Designing a minibinder for a ParB N-terminal domain-containing protein

The target is a ParB N-terminal domain-containing protein from an Anaerolineae bacterium, and the sequence may cover just one domain. Its binding site is mostly helical, with hydrophobic and positively charged side chains side by side.

Target sequence: MNSNYVSAYQQHALHAHDMFERNWRRGCFERLIASIKRAPCAIRLMADLCPQQRKPLNAGHAIQKPVRVERIVGTAGSLDFDQGFRPLRREKRARWISVAVAMMTDPHSLPPIRVVEVGQEYYVVDGHHRVSVAKALKRLYLDAQVVSYSCDTRGCLSG

Starting binder, 89 residues: MKKFFKSEKVKKDLKEFLKEAENPVDAFEILDEKFKEYGFKDIKEAIEFLEFLLEFIEKNPGIEKSEEIYEMAKEMLEEFKDYEKKEEQ

Predicted complex (target, then binder):
């Protein structure tokens, strides 16, 4: 590896680094535009959907299945990404690149993400980097462990 | 806004920015913090600041890593100009 030849891993890592930079620059641009226009840019929080009560479906059991990346719209906790799942923090660069290389070369080595489903949309519990990379690579599906909830406005308010 | 960007405070901020940025990703994070501090009111002010930043980098070529930051700022300036043009349509 240190014999002046670039390994296949190093080539993928250089590509992933370029992707991270472009993705992050786009996110910076979108955030600055949103700030100037006074438009929302922050990632959606699951807690804001139904803050008082969510009722688990299937007795709270997770179901492992592929989920559509376009329907992953928010988070259950992490604020390290924007509404498009672009990274907000510089220290996330190394992990982002590592996940990107894995997704390009051996996607089955990546564990399923963990998400909560509410109203046909998904909120990430674990795997935010995998979602960010998948969106950057324009992937259609990600393997996920899905816990489904119903969220009724009457149930939330009367709760 | 061009007059504000010639102030000694802004020049000091830009020197510290160029010293602290280790790569283009880190530079954007720091720049985002400065944009929030300055509180640009419209896209035109952001364009003017980026133009000043590019001029500042050109006049201070001895600061390491400035070429990567220059290319980043140039790309961002083009994005803001494109956005401004499309908004008028």
């Amino acid at each position: 590896m240190n014999s002046n030849y670039v390994s296949a891993y190093q080539q993928h890592a250089l590509h992933a680094h370029d992707m991270f930079e472009r993705n992050w620059r786009r996110g910076c641009f979108e955030r600055l535009i949103a700030s100037i226009k006074r438009a929302p840019c922050a990632i959606r929080l699951m807690a804001d959907l139904c803050p008082q009560q969510r009722k688990p479906l299937n007795a709270g059991h997770a179901i492992q299945k592929p989920v559509r990346v376009e329907r992953i719209v928010g988070t259950a906790g992490s604020l390290d990404f924007d509404q498009g799942f672009r990274p907000l923090r510089r220290e996330k660069r190394a992990r982002w690149i590592s996940v990107a290389v894995a997704m390009m070369t051996d996607p089955h080595s990546l564990p399923p993400i963990r998400v909560v489903e509410v109203g046909q949309e998904y909120y990430v519990v674990d795997g935010h980097h995998r979602v960010s990379v998948a969106k950057a690579l324009k992937r259609l599906y990600l393997d996920a462990q899905v816990v489904s909830y119903s969220c009724d406005t009457r149930g939330c308010l009367s709760g | 806004m061009k007059k504000f960007f010639k102030s000694e405070k802004v020049k000091k901020d830009l020197k510290e920015f160029l010293k602290e940025a280790e790569n283009p990703v880190d530079a954007f994070e720091i720049l985002d913090e400065k944009f929030k501090e300055y509180g640009f009111k419209d896209i035109k002010e952001a364009i003017e600041f980026l133009e000043f930043l590019l001029e500042f980098i050109e006049k201070n070529p001895g600061i390491e890593k400035s070429e990567e930051i220059y290319e980043m700022a140039k790309e961002m300036l083009e994005e803001f100009k494109d956005y401004e043009k499309k908004e008028e349509q």

All structures here are computer models, and every effect on binding is predicted from them rather than measured. Each variant carries one mutation and is compared with the reference, the best design up to that point.

Does F80P make the binder better or worse? Far worse, by prediction. The binder's Phe80, in helix 5, rests against target Leu32, Ile33 and Ile36, whereas the proline variant cannot be placed reliably. Proline removes the aromatic ring and tends to disrupt helices, and either effect could be responsible.

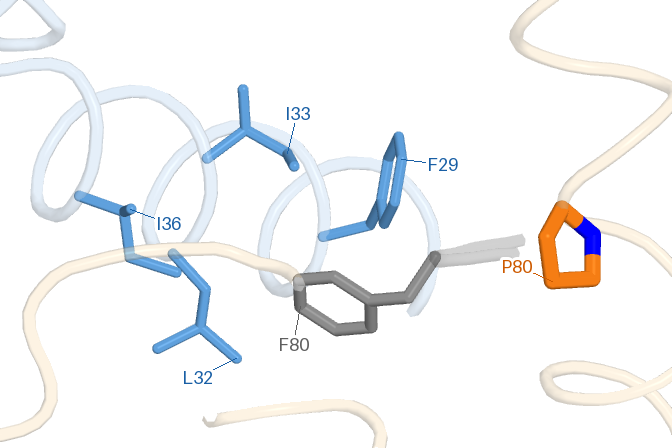
F80P overlaid on the earlier pose near target Phe29, Leu32, Ile33 and Ile36, with the old side chain gray, the new one orange and target residues blue. In every panel, a dashed line is a polar contact in that particular model; the text counts only contacts that most of the models share.

What does F28N do to affinity? It is predicted to reduce it. Phe28, in the binder's helix 3, lies against target Cys28, and with asparagine the model finds no dependable pose. A small polar amide is probably a poor substitute for the ring's broad nonpolar face.

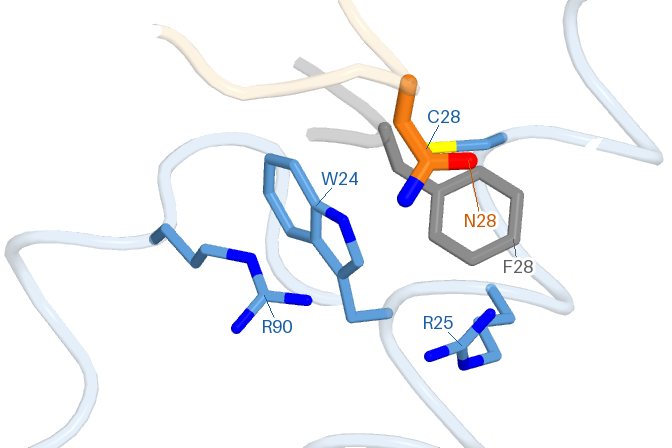
F28N with target Trp24, Arg25, Cys28 and Arg90.

Does D26E weaken or strengthen binding? Neither; predicted binding is steady. At this helix 3 position, neither aspartate nor the longer glutamate keeps a lasting contact with the target.

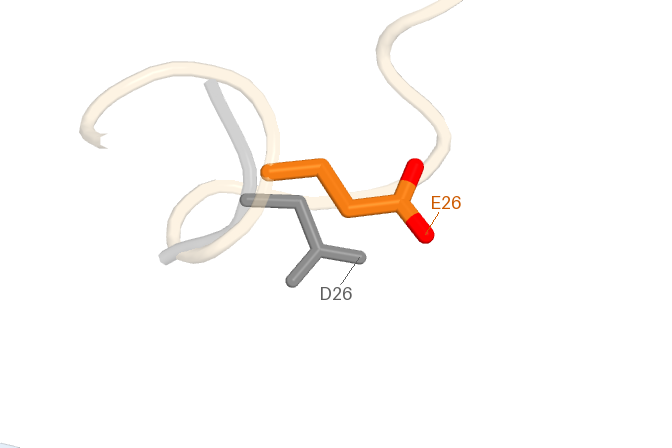
D26E, with the old binder overlaid on the new pose and no target residue close enough to draw.

Is there a gain, a loss or no change from K41V? Essentially no change is computed. The binder's Lys41, in a loop, grazes target Ile36, and valine only brushes Ile36 and Arg38. The binder's Asp32 also meets target Leu32, without evident benefit.

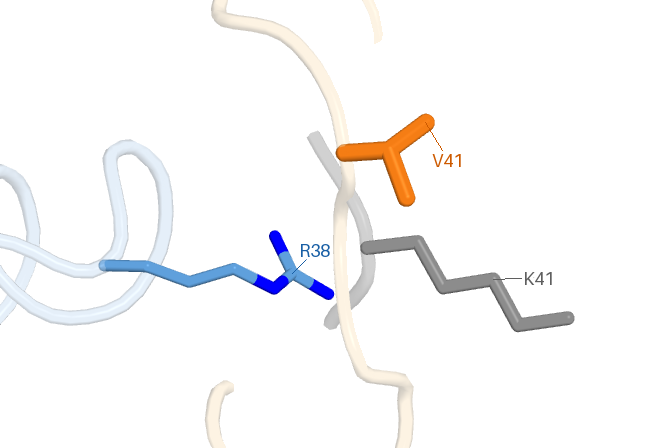
K41V with target Arg38.

Is the effect of D26Y positive, negative or null? The predicted effect is null. Tyrosine, like the aspartate it replaces, makes no stable target contact, which suggests that position 26 lies outside the interface.

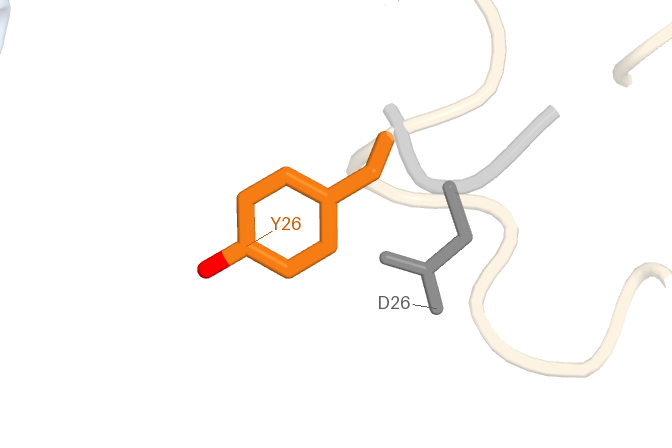
D26Y, with the old binder overlaid on the new pose and no target residue within drawing range.

How does F80E compare with the reference? It is expected to underperform by a wide margin. The ring that covers target Leu32, Ile33 and Ile36 gives way to a carboxylate, and no trustworthy pose emerges. Glutamate suits helices, so the likely problem is trading hydrophobic packing for a charge that is costly to bury.

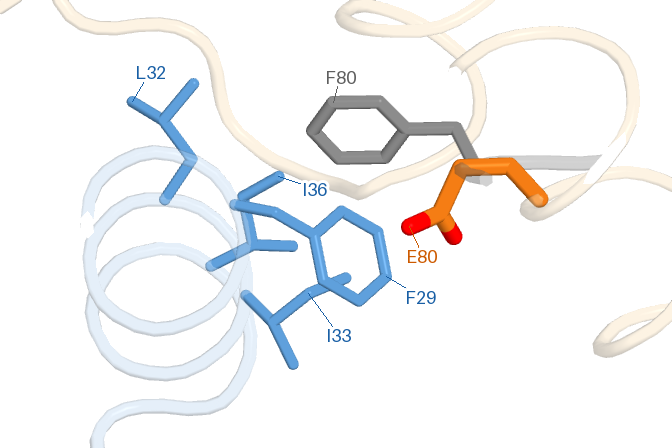
F80E overlaid on the earlier pose near target Phe29, Leu32, Ile33 and Ile36.

Does the V25E variant bind better or worse? Better; modelled binding improves. Val25, in the binder's helix 3, touches target Trp24. Glutamate keeps that contact and reaches Arg90 in a target loop, where its negative charge is a plausible match. The binder's Pro24, Phe28 and Asp32 also gain contacts with target Trp24, Arg31 and Leu32, respectively. This variant becomes the reference.

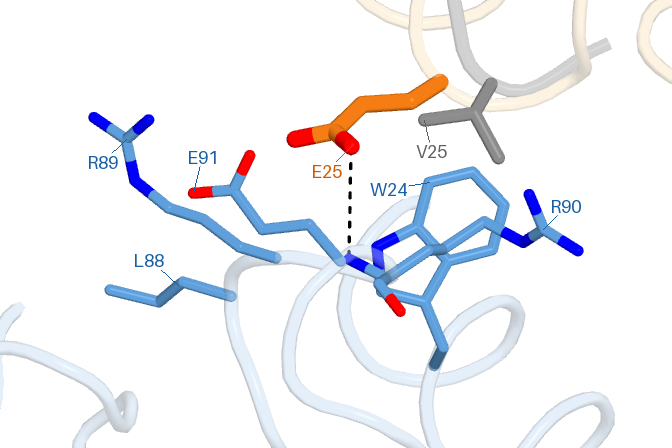
V25E, with the old binder overlaid on the new pose, near target Trp24, Arg89 and Arg90.

What happens to affinity with M72I? Predicted affinity falls. In the reference, Met72 of helix 5 leans on target Trp24, while isoleucine merely skims Arg25. The binder also loses the contacts of its Pro24 with target Trp24 and its Phe28 with target Arg31. The shorter, branched side chain probably lacks methionine's flexible reach.

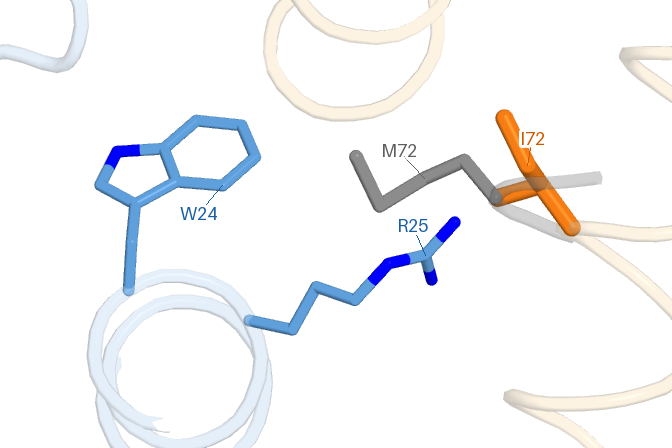
M72I with target Trp24 and Arg25.

Does E79W weaken or strengthen binding? It strengthens it in the model. Glu79, in helix 5, forms a salt bridge with target Arg26 and touches Phe29. Tryptophan gives up the bridge but lies against Arg26, Phe29 and Glu30, hydrogen bonding to Glu30, while the binder's Phe40 reaches target Ile36. The indole's broad surface seems to outweigh the lost charge pair. E79W joins V25E in the reference.

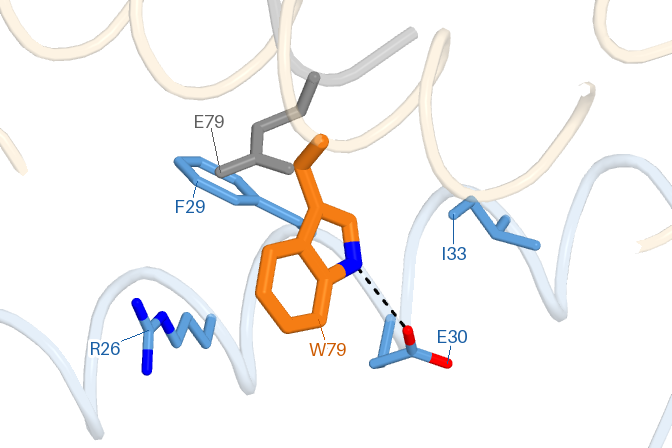
E79W with target Arg26, Phe29, Glu30 and Ile33.

Does D32P bring a gain, a loss or no change? A predicted loss. Both aspartate and proline touch target Leu32 from helix 3, but the neighbors shift. The binder's Phe28 leaves target Leu32 for Trp24 and Arg25, its Met72 loses target Phe29, and its Glu25 comes near the like-charged target Glu21. Proline may distort the helix that positions this part of the interface.

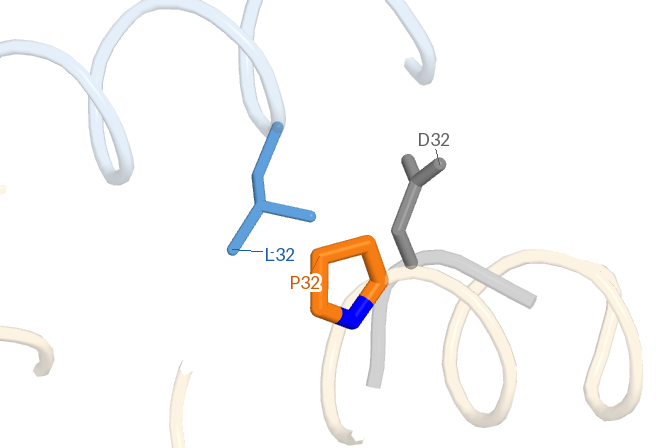
D32P with target Leu32.

Is the effect of Y83V positive, negative or null? About null, as computed. Tyr83, in helix 5, contacts target Ile33 and Lys37, and valine retains only Ile33. The binder's Phe40 and Ile43 also lose target Ile36. These contacts appear dispensable here.

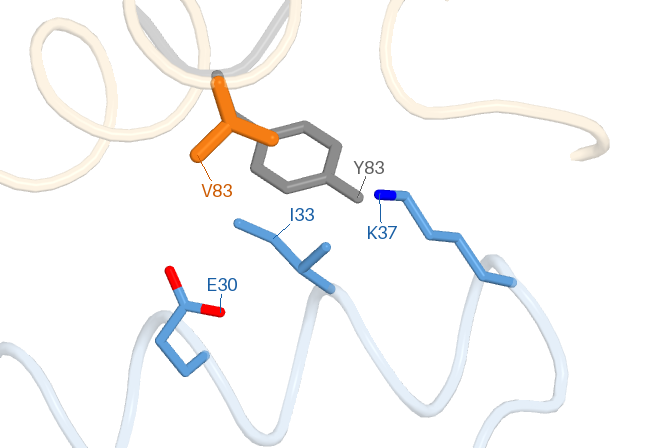
Y83V with target Glu30, Ile33 and Lys37.

How does E75V measure up? It is predicted to match the reference. Glu75, in helix 5, touches target Phe29 and forms a salt bridge with Arg25, whereas valine holds no consistent contact. The binder's Trp79, Phe80 and Tyr83 gain target Arg25, Ile36 and Phe29, respectively, while its Phe40, Ile43 and Met72 lose contacts. The rearrangement may compensate, or the bridge may be worth little.

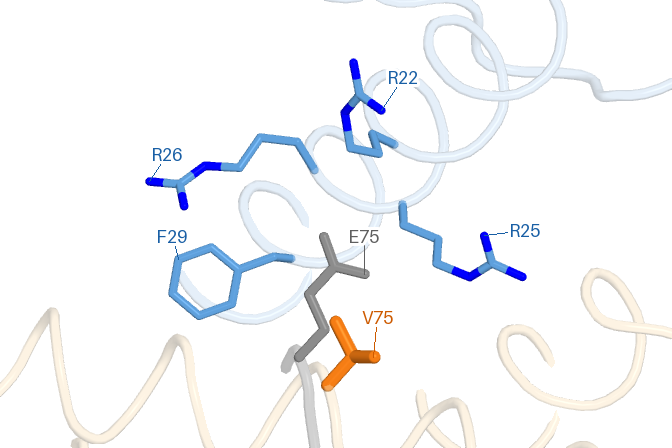
E75V with target Arg22, Arg25, Arg26 and Phe29.

Does E25V bind better or worse than the reference? Worse; predicted binding drops. Restoring the original valine preserves contact with target Trp24 but removes the salt bridge that Glu25 now makes with target Arg90. The binder's Asp32 and Phe40 lose contacts too, although its Tyr83 gains a hydrogen bond to target Lys37. The reversal supports the value of reaching Arg90.

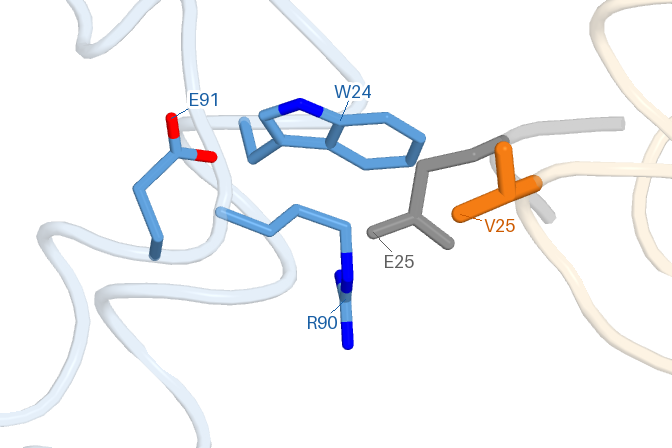
E25V with target Trp24, Arg90 and Glu91.

What does M76F do to affinity? It raises predicted affinity. Met76, in helix 5, sits against target Phe29 and Leu32, and phenylalanine adds Cys28. The binder's Trp79 gains target Arg25 and its Phe80 gains Ile36, while its Phe40, Ile43 and Met72 lose contacts. Similar shifts bring no benefit with E75V, so the likelier cause is the ring filling this hydrophobic space more fully. M76F is carried into the reference.

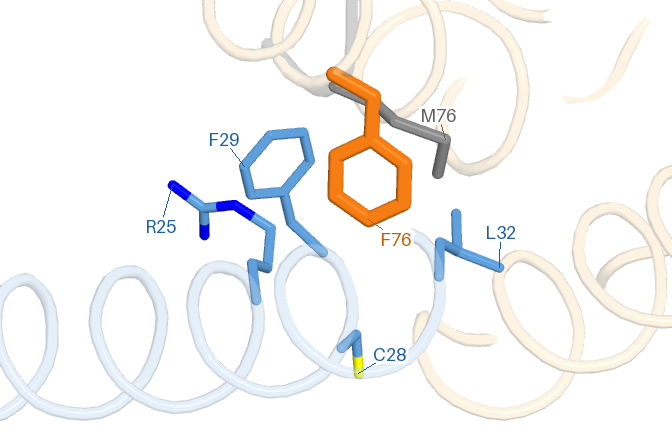
M76F with target Arg25, Cys28, Phe29 and Leu32.

Does F80Y weaken or strengthen binding? It is expected to weaken it, though less severely than proline or glutamate does here. Like Phe80, tyrosine meets target Phe29, Ile33 and Ile36, but it loses Leu32. The hydroxyl may be too polar or too bulky for this patch.

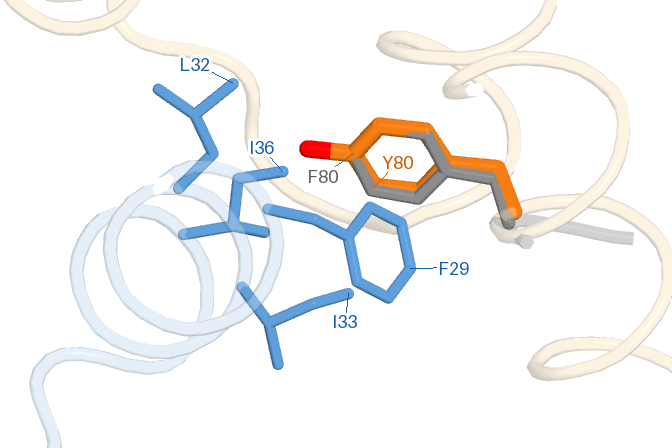
F80Y with target Phe29, Leu32, Ile33 and Ile36.

Is there a gain, a loss or no change from F28Y? The model shows no appreciable change. Either ring rests against target Cys28 and Leu32. Given the asparagine result, position 28 seems to need a large packing surface while tolerating a hydroxyl.

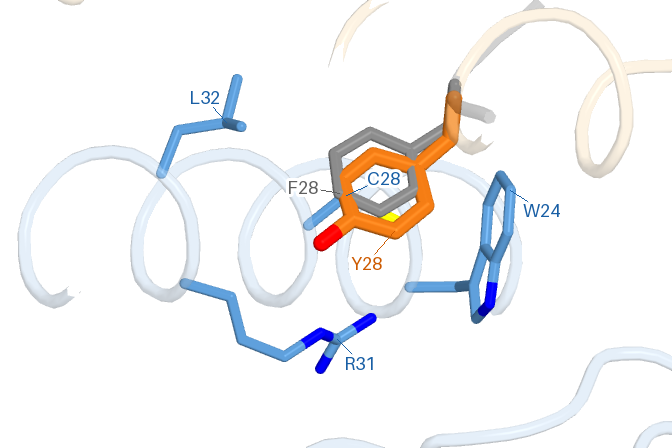
F28Y with target Trp24, Cys28, Arg31 and Leu32.

The best design overall combines V25E, E79W and M76F. It is predicted to bind far better than the starting binder, and its interface is modelled with confidence.

Final binder: MKKFFKSEKVKKDLKEFLKEAENPEDAFEILDEKFKEYGFKDIKEAIEFLEFLLEFIEKNPGIEKSEEIYEMAKEFLEWFKDYEKKEEQ

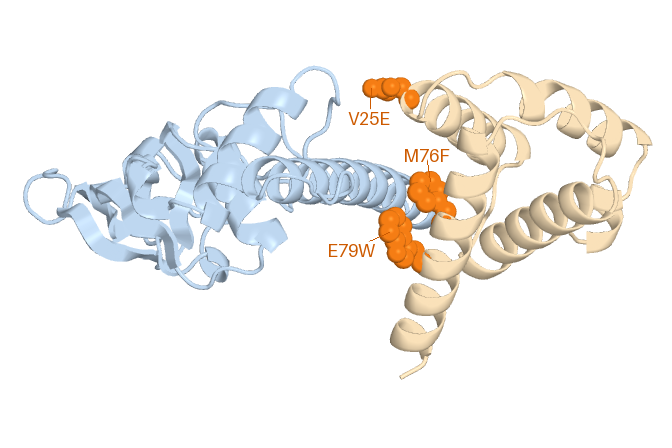
The final complex, with the target pale blue, the binder pale orange and side chains that differ from the start as orange spheres.

The predictions favor a binder that covers the target's hydrophobic stretch of Cys28, Phe29, Leu32, Ile33 and Ile36 with aromatic side chains. On the binder, that means phenylalanine at 80 and 76, and phenylalanine or tyrosine at 28. Around this core, they favor tryptophan at 79 against target Phe29, Arg22, Arg25 and Arg26, methionine at 72 against Trp24, and glutamate at 25 paired with Arg90.

Salt bridges appear unequal in value, since the binder's bridge from Glu75 can go without predicted cost and tryptophan outdoes the one from Glu79. Binder positions 26, 41 and 83 also tolerate the substitutions tried. The predictions argue against proline at helical positions 32 and 80, a charge or hydroxyl at 80, a small polar residue at 28, and short branched side chains at 25 and 72.